Designing a minibinder against a Bacteroidota mRNA interferase

The surface that the binder covered was a patchwork of loops, strands and helix, mixing charged side chains with hydrophobic ones. It belonged to an mRNA interferase from Bacteroidota, and the binder was an 88-residue miniprotein. All structures and binding effects here were computed, and would need confirming by experiment.

Target sequence: MKYKQYDIWLADLNPTVGTEPGKTRPVVIIQTDLLNDTHLSTIVCPMTTNVKPEVEILRVHLKKSQLPKLSDILVDQLRAIDNKRFLKKMGRFTREQIIQLKENLKVILDL

Starting binder: MSVAEEIRRLLKSKKKRKRYARRRREAVRKYRDEPDDPDDPPEDGPRSIARRELILLLILVRREGRKTGNPAARELEDVLEELIEELA

Backbone model:
Amino acid sequence: MKYKQYDIWLADLNPTVGTEPGKTRPVVIIQTDLLNDTHLSTIVCPMTTNVKPEVEILRVHLKKSQLPKLSDILVDQLRAIDNKRFLKKMGRFTREQIIQLKENLKVILDL
Amino acid sequence: MSVAEEIRRLLKSKKKRKRYARRRREAVRKYRDEPDDPDDPPEDGPRSIARRELILLLILVRREGRKTGNPAARELEDVLEELIEELA
């Protein structure tokens, strides 16, 4: 299985109108591995380097050592992306981050 | 099938893999070199995201109070409602 739940991948989230470089950003896979073998698309949460430590429900915070840039998960910006958008695996969530992300997703999705 | 056909097939596959690898390296380099964007994601202002966090917390407190019957939940709701109004 190439795309595993809670792996971090660099992904091309274009299209944008125009020629803006750098719409490529890390995403975390939140889709269950039960689907990741068979689907051509994958549900992910994107990340931002505009970190806001005071925001704890809408954001999950990564540690500085996990990625080249200090980053937050944008929990409310979850989306499905075509698997062709994945460029390179960059890491994986810690157990603590998985727990936090699950809790935050339950809140924003009213589960 | 001839050996020449197999060799041509292998070379075509290798060329495709090299092009793909180069594209990946360029994307990673662009990501690393891109300056941080202070407006990503765009938002209404710093107070609006703090307010959204408090609203989410208020919803959670209301649910927990209904589930458990804990009277302290109403007191916390009152505090959160006041804070949310201050940030409006």

At the outset, the binder's second helix lay against target L10, L87 and M90. The acidic loop that followed reached target R25, T48 and N50, and the third helix ran past target V55 to L58 and on to V107 and D110. Each variant was compared with the parent sequence, the best design up to that point.

1. With E34A, R52K and L56K, predicted binding was far weaker. In the parent, the backbone of binder E34 hydrogen-bonded to target K69, R52 grazed target L58, and L56 nestled against target I57, L58 and V107. A positive charge may have suited that hydrophobic patch poorly, but the variant could not be placed reliably.

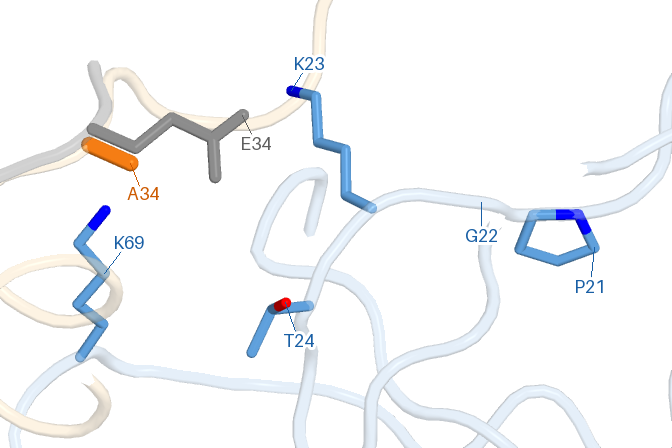
E34A near target K23, T24 and K69, with the old side chain gray, the new one orange and target residues blue. In every panel, a dashed line is a polar contact in that particular model; the description keeps to bonds found in a majority of the models.

2. E43Q, I49N and L60W made a much poorer predicted binder, with no dependable pose. Glutamine lacked the charge for E43's salt bridge to target K52. Asparagine put a polar group where I49 had met target K52 and V55, and tryptophan added bulk beside target V107. Any of these could have contributed.

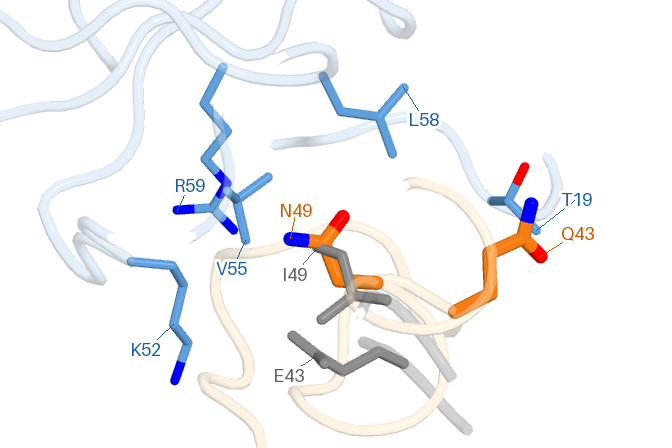
I49N and E43Q, with target K52, V55, L58 and R59.

3. Computed binding went down with D37S, E53K and L56I. Binder D37 had only brushed the target, but E53 had hydrogen-bonded to the backbone of target E56, I57 and L58. Lysine cannot accept such bonds, a plausible cost, though the pose was uncertain and L56 had also changed shape.

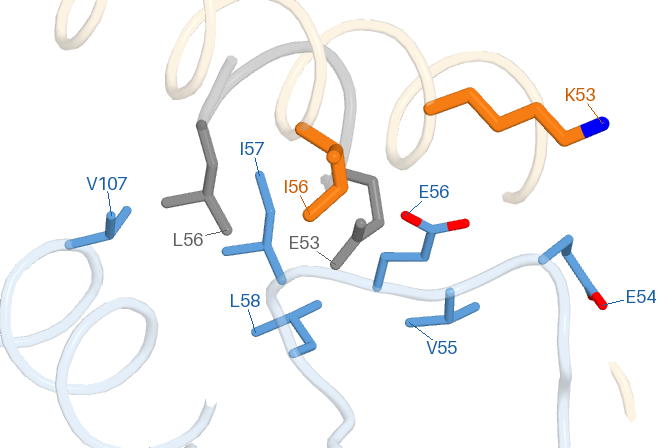
E53K and L56I laid onto the parent's pose, beside target E54 to L58 and V107.

4. R24H, E34V and D40E were together predicted to be harmless. Binder positions 24 and 34 lost their contacts with target L87 and K69. D40 had paired with target R25 and hydrogen-bonded to T48 and N50, whereas the longer glutamate only rested against N50. The binder shifted, and a new salt bridge from its K30 to target E54 perhaps compensated.

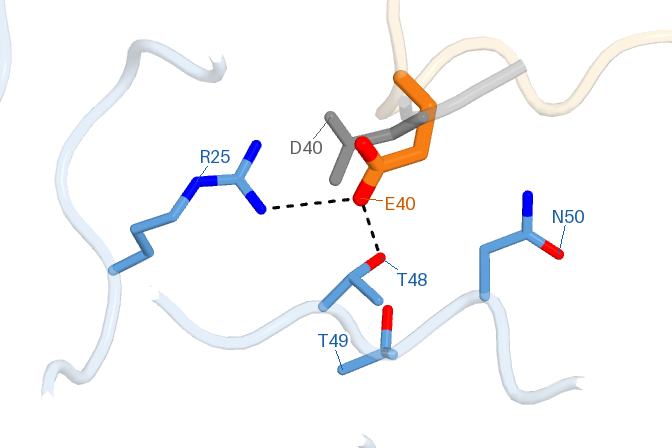
D40E, with target R25, T48, T49 and N50.

5. A variant carrying P41D, S48E and E86A was less likely to bind, by the model. Of these binder positions, only P41 had made steady contact, its ring lying against target T48 and L74. All three mutations altered charge, and without a trustworthy pose the cause remained open.

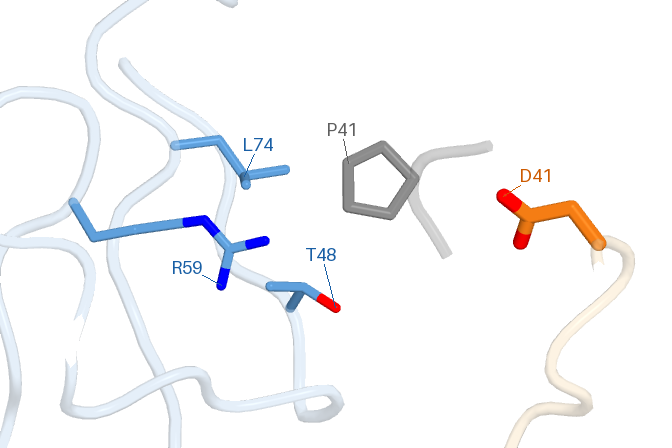
P41D laid onto the parent's pose, near target T48, R59 and L74.

6. V28I, E53L and L57Q were predicted to be very harmful, and left the binder's placement unresolved. Isoleucine enlarged a side chain touching target L10 and K88, while L57 had only skimmed target I57. The likeliest cost was leucine's inability to make E53's hydrogen bonds to the target backbone.

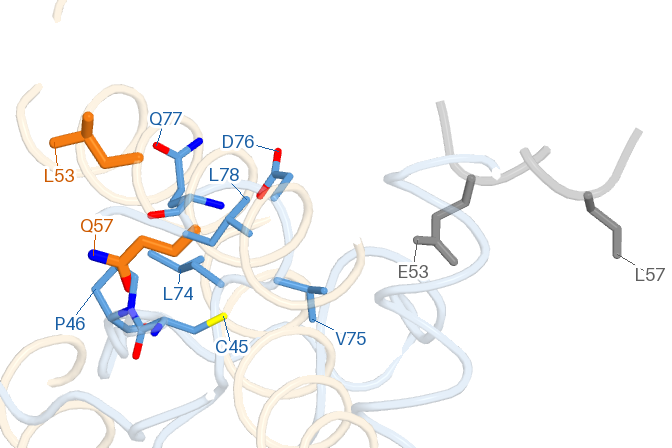
E53L and L57Q laid onto the parent's pose, with target P46, L74, D76 and Q77.

7. After A27V, Y31I and L60M, computed binding stayed about level. Binder Y31 had touched a broad patch including target L10, P26 and M90, yet isoleucine made no lasting contact. In the shifted pose, V27 met target E54, M60 kept the contact with target V107, and D40 lost its side-chain bond to target T48. The tyrosine's original patch seemed dispensable.

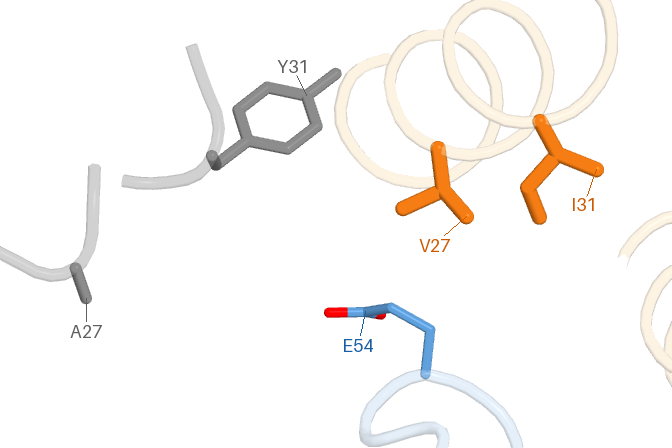
Y31I and A27V beside target E54, with the old binder laid onto the new pose.

8. E53Y, L56E and R63Y left predicted binding essentially unchanged. Binder Y53 gave up the backbone bonds and leaned on target E54, but the binder moved so that its new E56 bonded to the same backbone of target E56, I57 and L58. Y63 traded a salt bridge with target D110 for contacts with K106, V107 and the backbone of L111. This suggested that a carboxylate at the loop mattered more than which binder position supplied it.

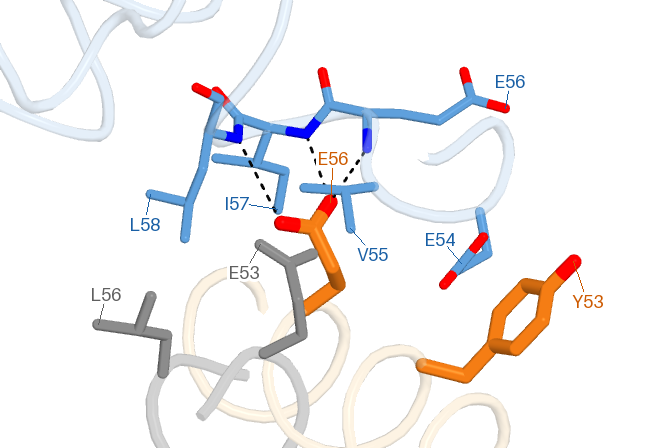
L56E and E53Y beside target E54 to L58, with the old binder laid onto the new pose.

9. With P38L, D40T and L60F, the design became a poorer predicted binder. The pose shifted, binder position 38 lost its backbone bond to target N50, and T40 kept none of the aspartate's links to target R25, T48 and N50. F60 still reached target V107, so the loosened loop was the likelier cause.

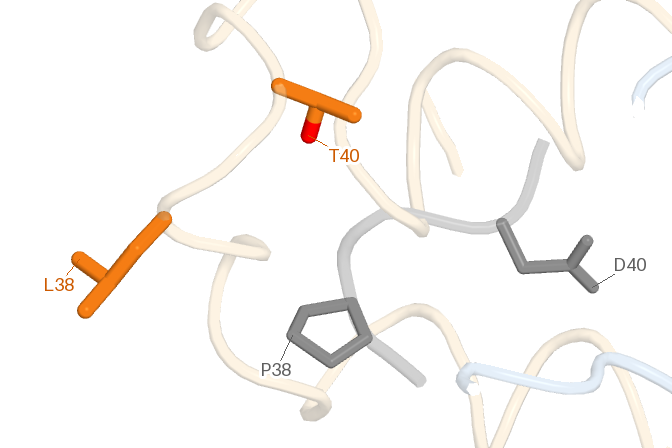
D40T and P38L, with the old binder laid onto the new pose and no target residue close enough to draw.

10. Predicted binding was weaker for E34G, P41D and E43D, and no clear pose emerged. The parent's residues had contacted target K69, T48 and L74, and K52, respectively. Gaining a glycine and losing a proline may have made the binder's loop too flexible, while the shorter D43 may have struggled to reach target K52.

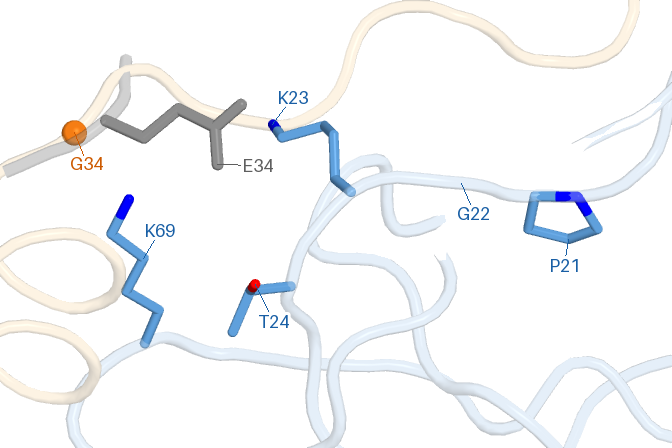
E34G, with target P21 to T24 and K69.

11. D40E, E53P and L56V sent computed binding sharply down, with no settled placement. D40E had been tolerated in variant 4, which pointed toward the binder's third helix. There, proline removed the carboxylate that held the target backbone and probably distorted the helix, while valine offered less reach toward target I57, L58 and V107.

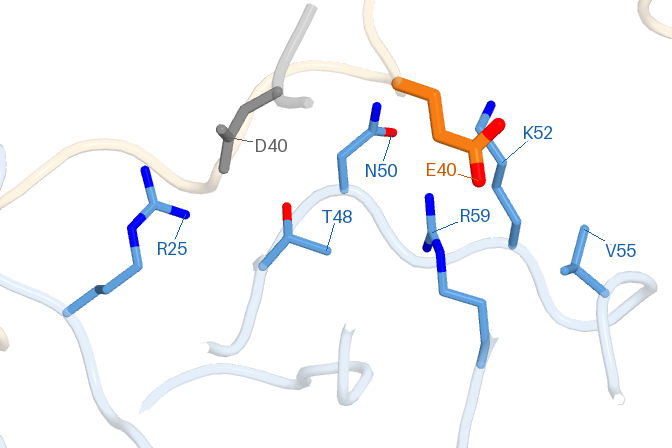
D40E laid onto the parent's pose, near target R25, T48 and N50.

12. P41D, L57R and T68N were predicted to be helpful, and this variant became the parent sequence. In a shifted pose, binder D41 left target T48 and L74 for K52, and R57 replaced a glancing contact with a hydrogen bond to the backbone of target E54. N68 made no steady contact. Binder D37 gained a salt bridge with target R25, although D40 lost its side-chain bond to T48. P41D had also appeared in two poorer variants, so its effect could not be separated from its companions'.

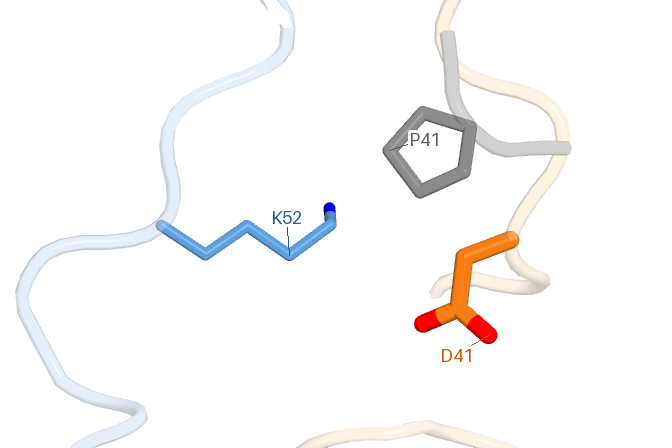
P41D beside target K52, with the old binder laid onto the new pose.

13. With R23K, A27L and P42L, predicted binding was stronger, and all three were carried into the new parent. Binder P42 had made no steady contact, but leucine settled against target R25, P46 and L74, and its backbone bonded to target Q77. Covering that partly hydrophobic patch plausibly helped, though no variant tested it alone. Binder K23 stayed clear of the target, while position 27 moved from target L87 to E54. As the pose shifted, contacts with target L10 and K88 disappeared, and binder V3 reached target E56 and I57.

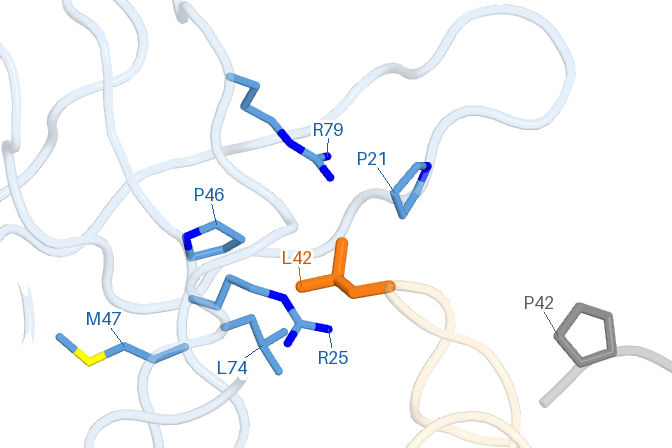
P42L among target R25, P46, M47 and L74, with the old binder laid onto the new pose.

14. The combination of D39E, I49T and E53V was far less likely to bind, by the model, and could not be positioned with confidence. Binder D39 had bonded to target K23 through its backbone, which glutamate could in principle still do. More probably, threonine covered target K52 and V55 less well, and valine left the backbone of target E56 to L58 without its partner.

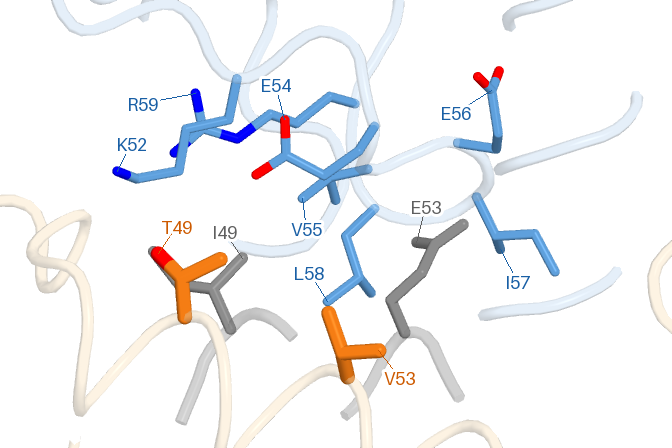
E53V and I49T, with target K52 and E54 to R59.

15. Computed binding fell steeply with D41A, E43K and I49K. In this parent, binder D41 paired with target R25 and bonded to the backbone of G22, while E43 paired with target R59. The mutations removed both acids and put lysines near target R59 and K52. Repulsion was a reasonable explanation, though no reliable pose confirmed it.

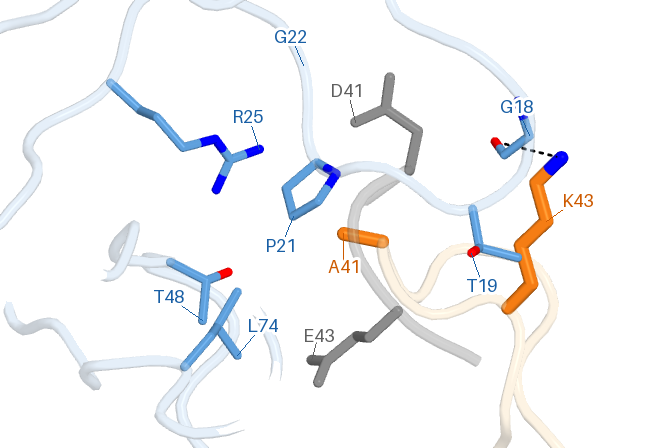
D41A and E43K, with target P21, G22, R25 and T48.

16. E34K, I49L and E53A gave much weaker predicted binding and an uncertain pose. Binder E34 had by now formed a salt bridge with target K52, which lysine would be expected to repel. Leucine kept position 49 hydrophobic but reshaped it, and alanine could not make E53's bonds to the target backbone.

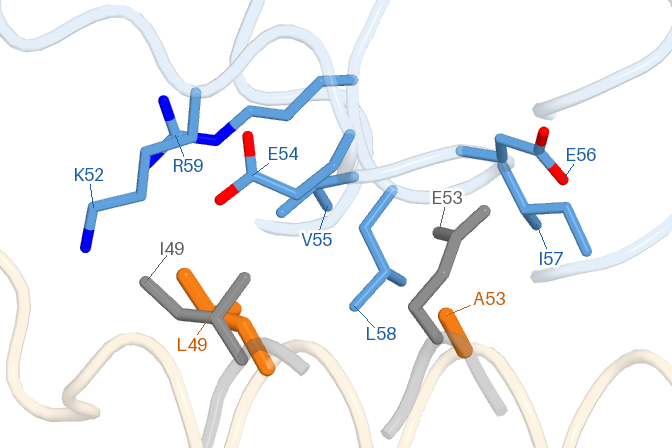
E53A and I49L, with target K52 and E54 to R59.

The best design was variant 13, carrying R23K, A27L, P41D, P42L, L57R and T68N. It was a far better predicted binder than the start, with a confidently modelled interface.

Final binder: MSVAEEIRRLLKSKKKRKRYARKRRELVRKYRDEPDDPDDDLEDGPRSIARRELILRLILVRREGRKNGNPAARELEDVLEELIEELA

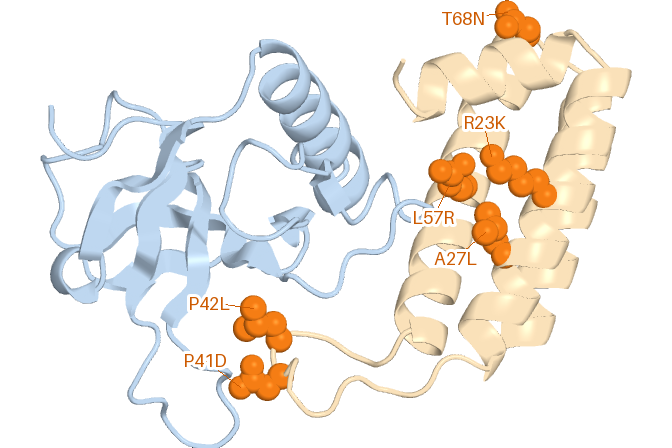
The final complex, with the target pale blue, the binder pale orange and the side chains that differ from the start as orange spheres.

Above all, the predictions favored a carboxylate against the backbone of target E56, I57 and L58. Binder E53 supplied it, and its replacement was tolerated only when a glutamate at position 56 took over. Around it they favored hydrophobic side chains: I49 against target K52 and V55, L56 against target I57, L58 and V107, and leucine or methionine at position 60 against target V107.

They also favored an acidic binder loop, with E34, D41 and E43 facing target K52, R25 and R59, and a leucine at position 42 over target P46 and L74. Basic binder residues K30, R52, R57 and R63 met target E54, D76, E56 and D110. Because mutations always came in groups, these individual roles remained inferences. The models argued against lysines facing the target's basic residues, against proline in the middle of the third helix, and against leaving the target's E56 to L58 backbone without an acidic partner.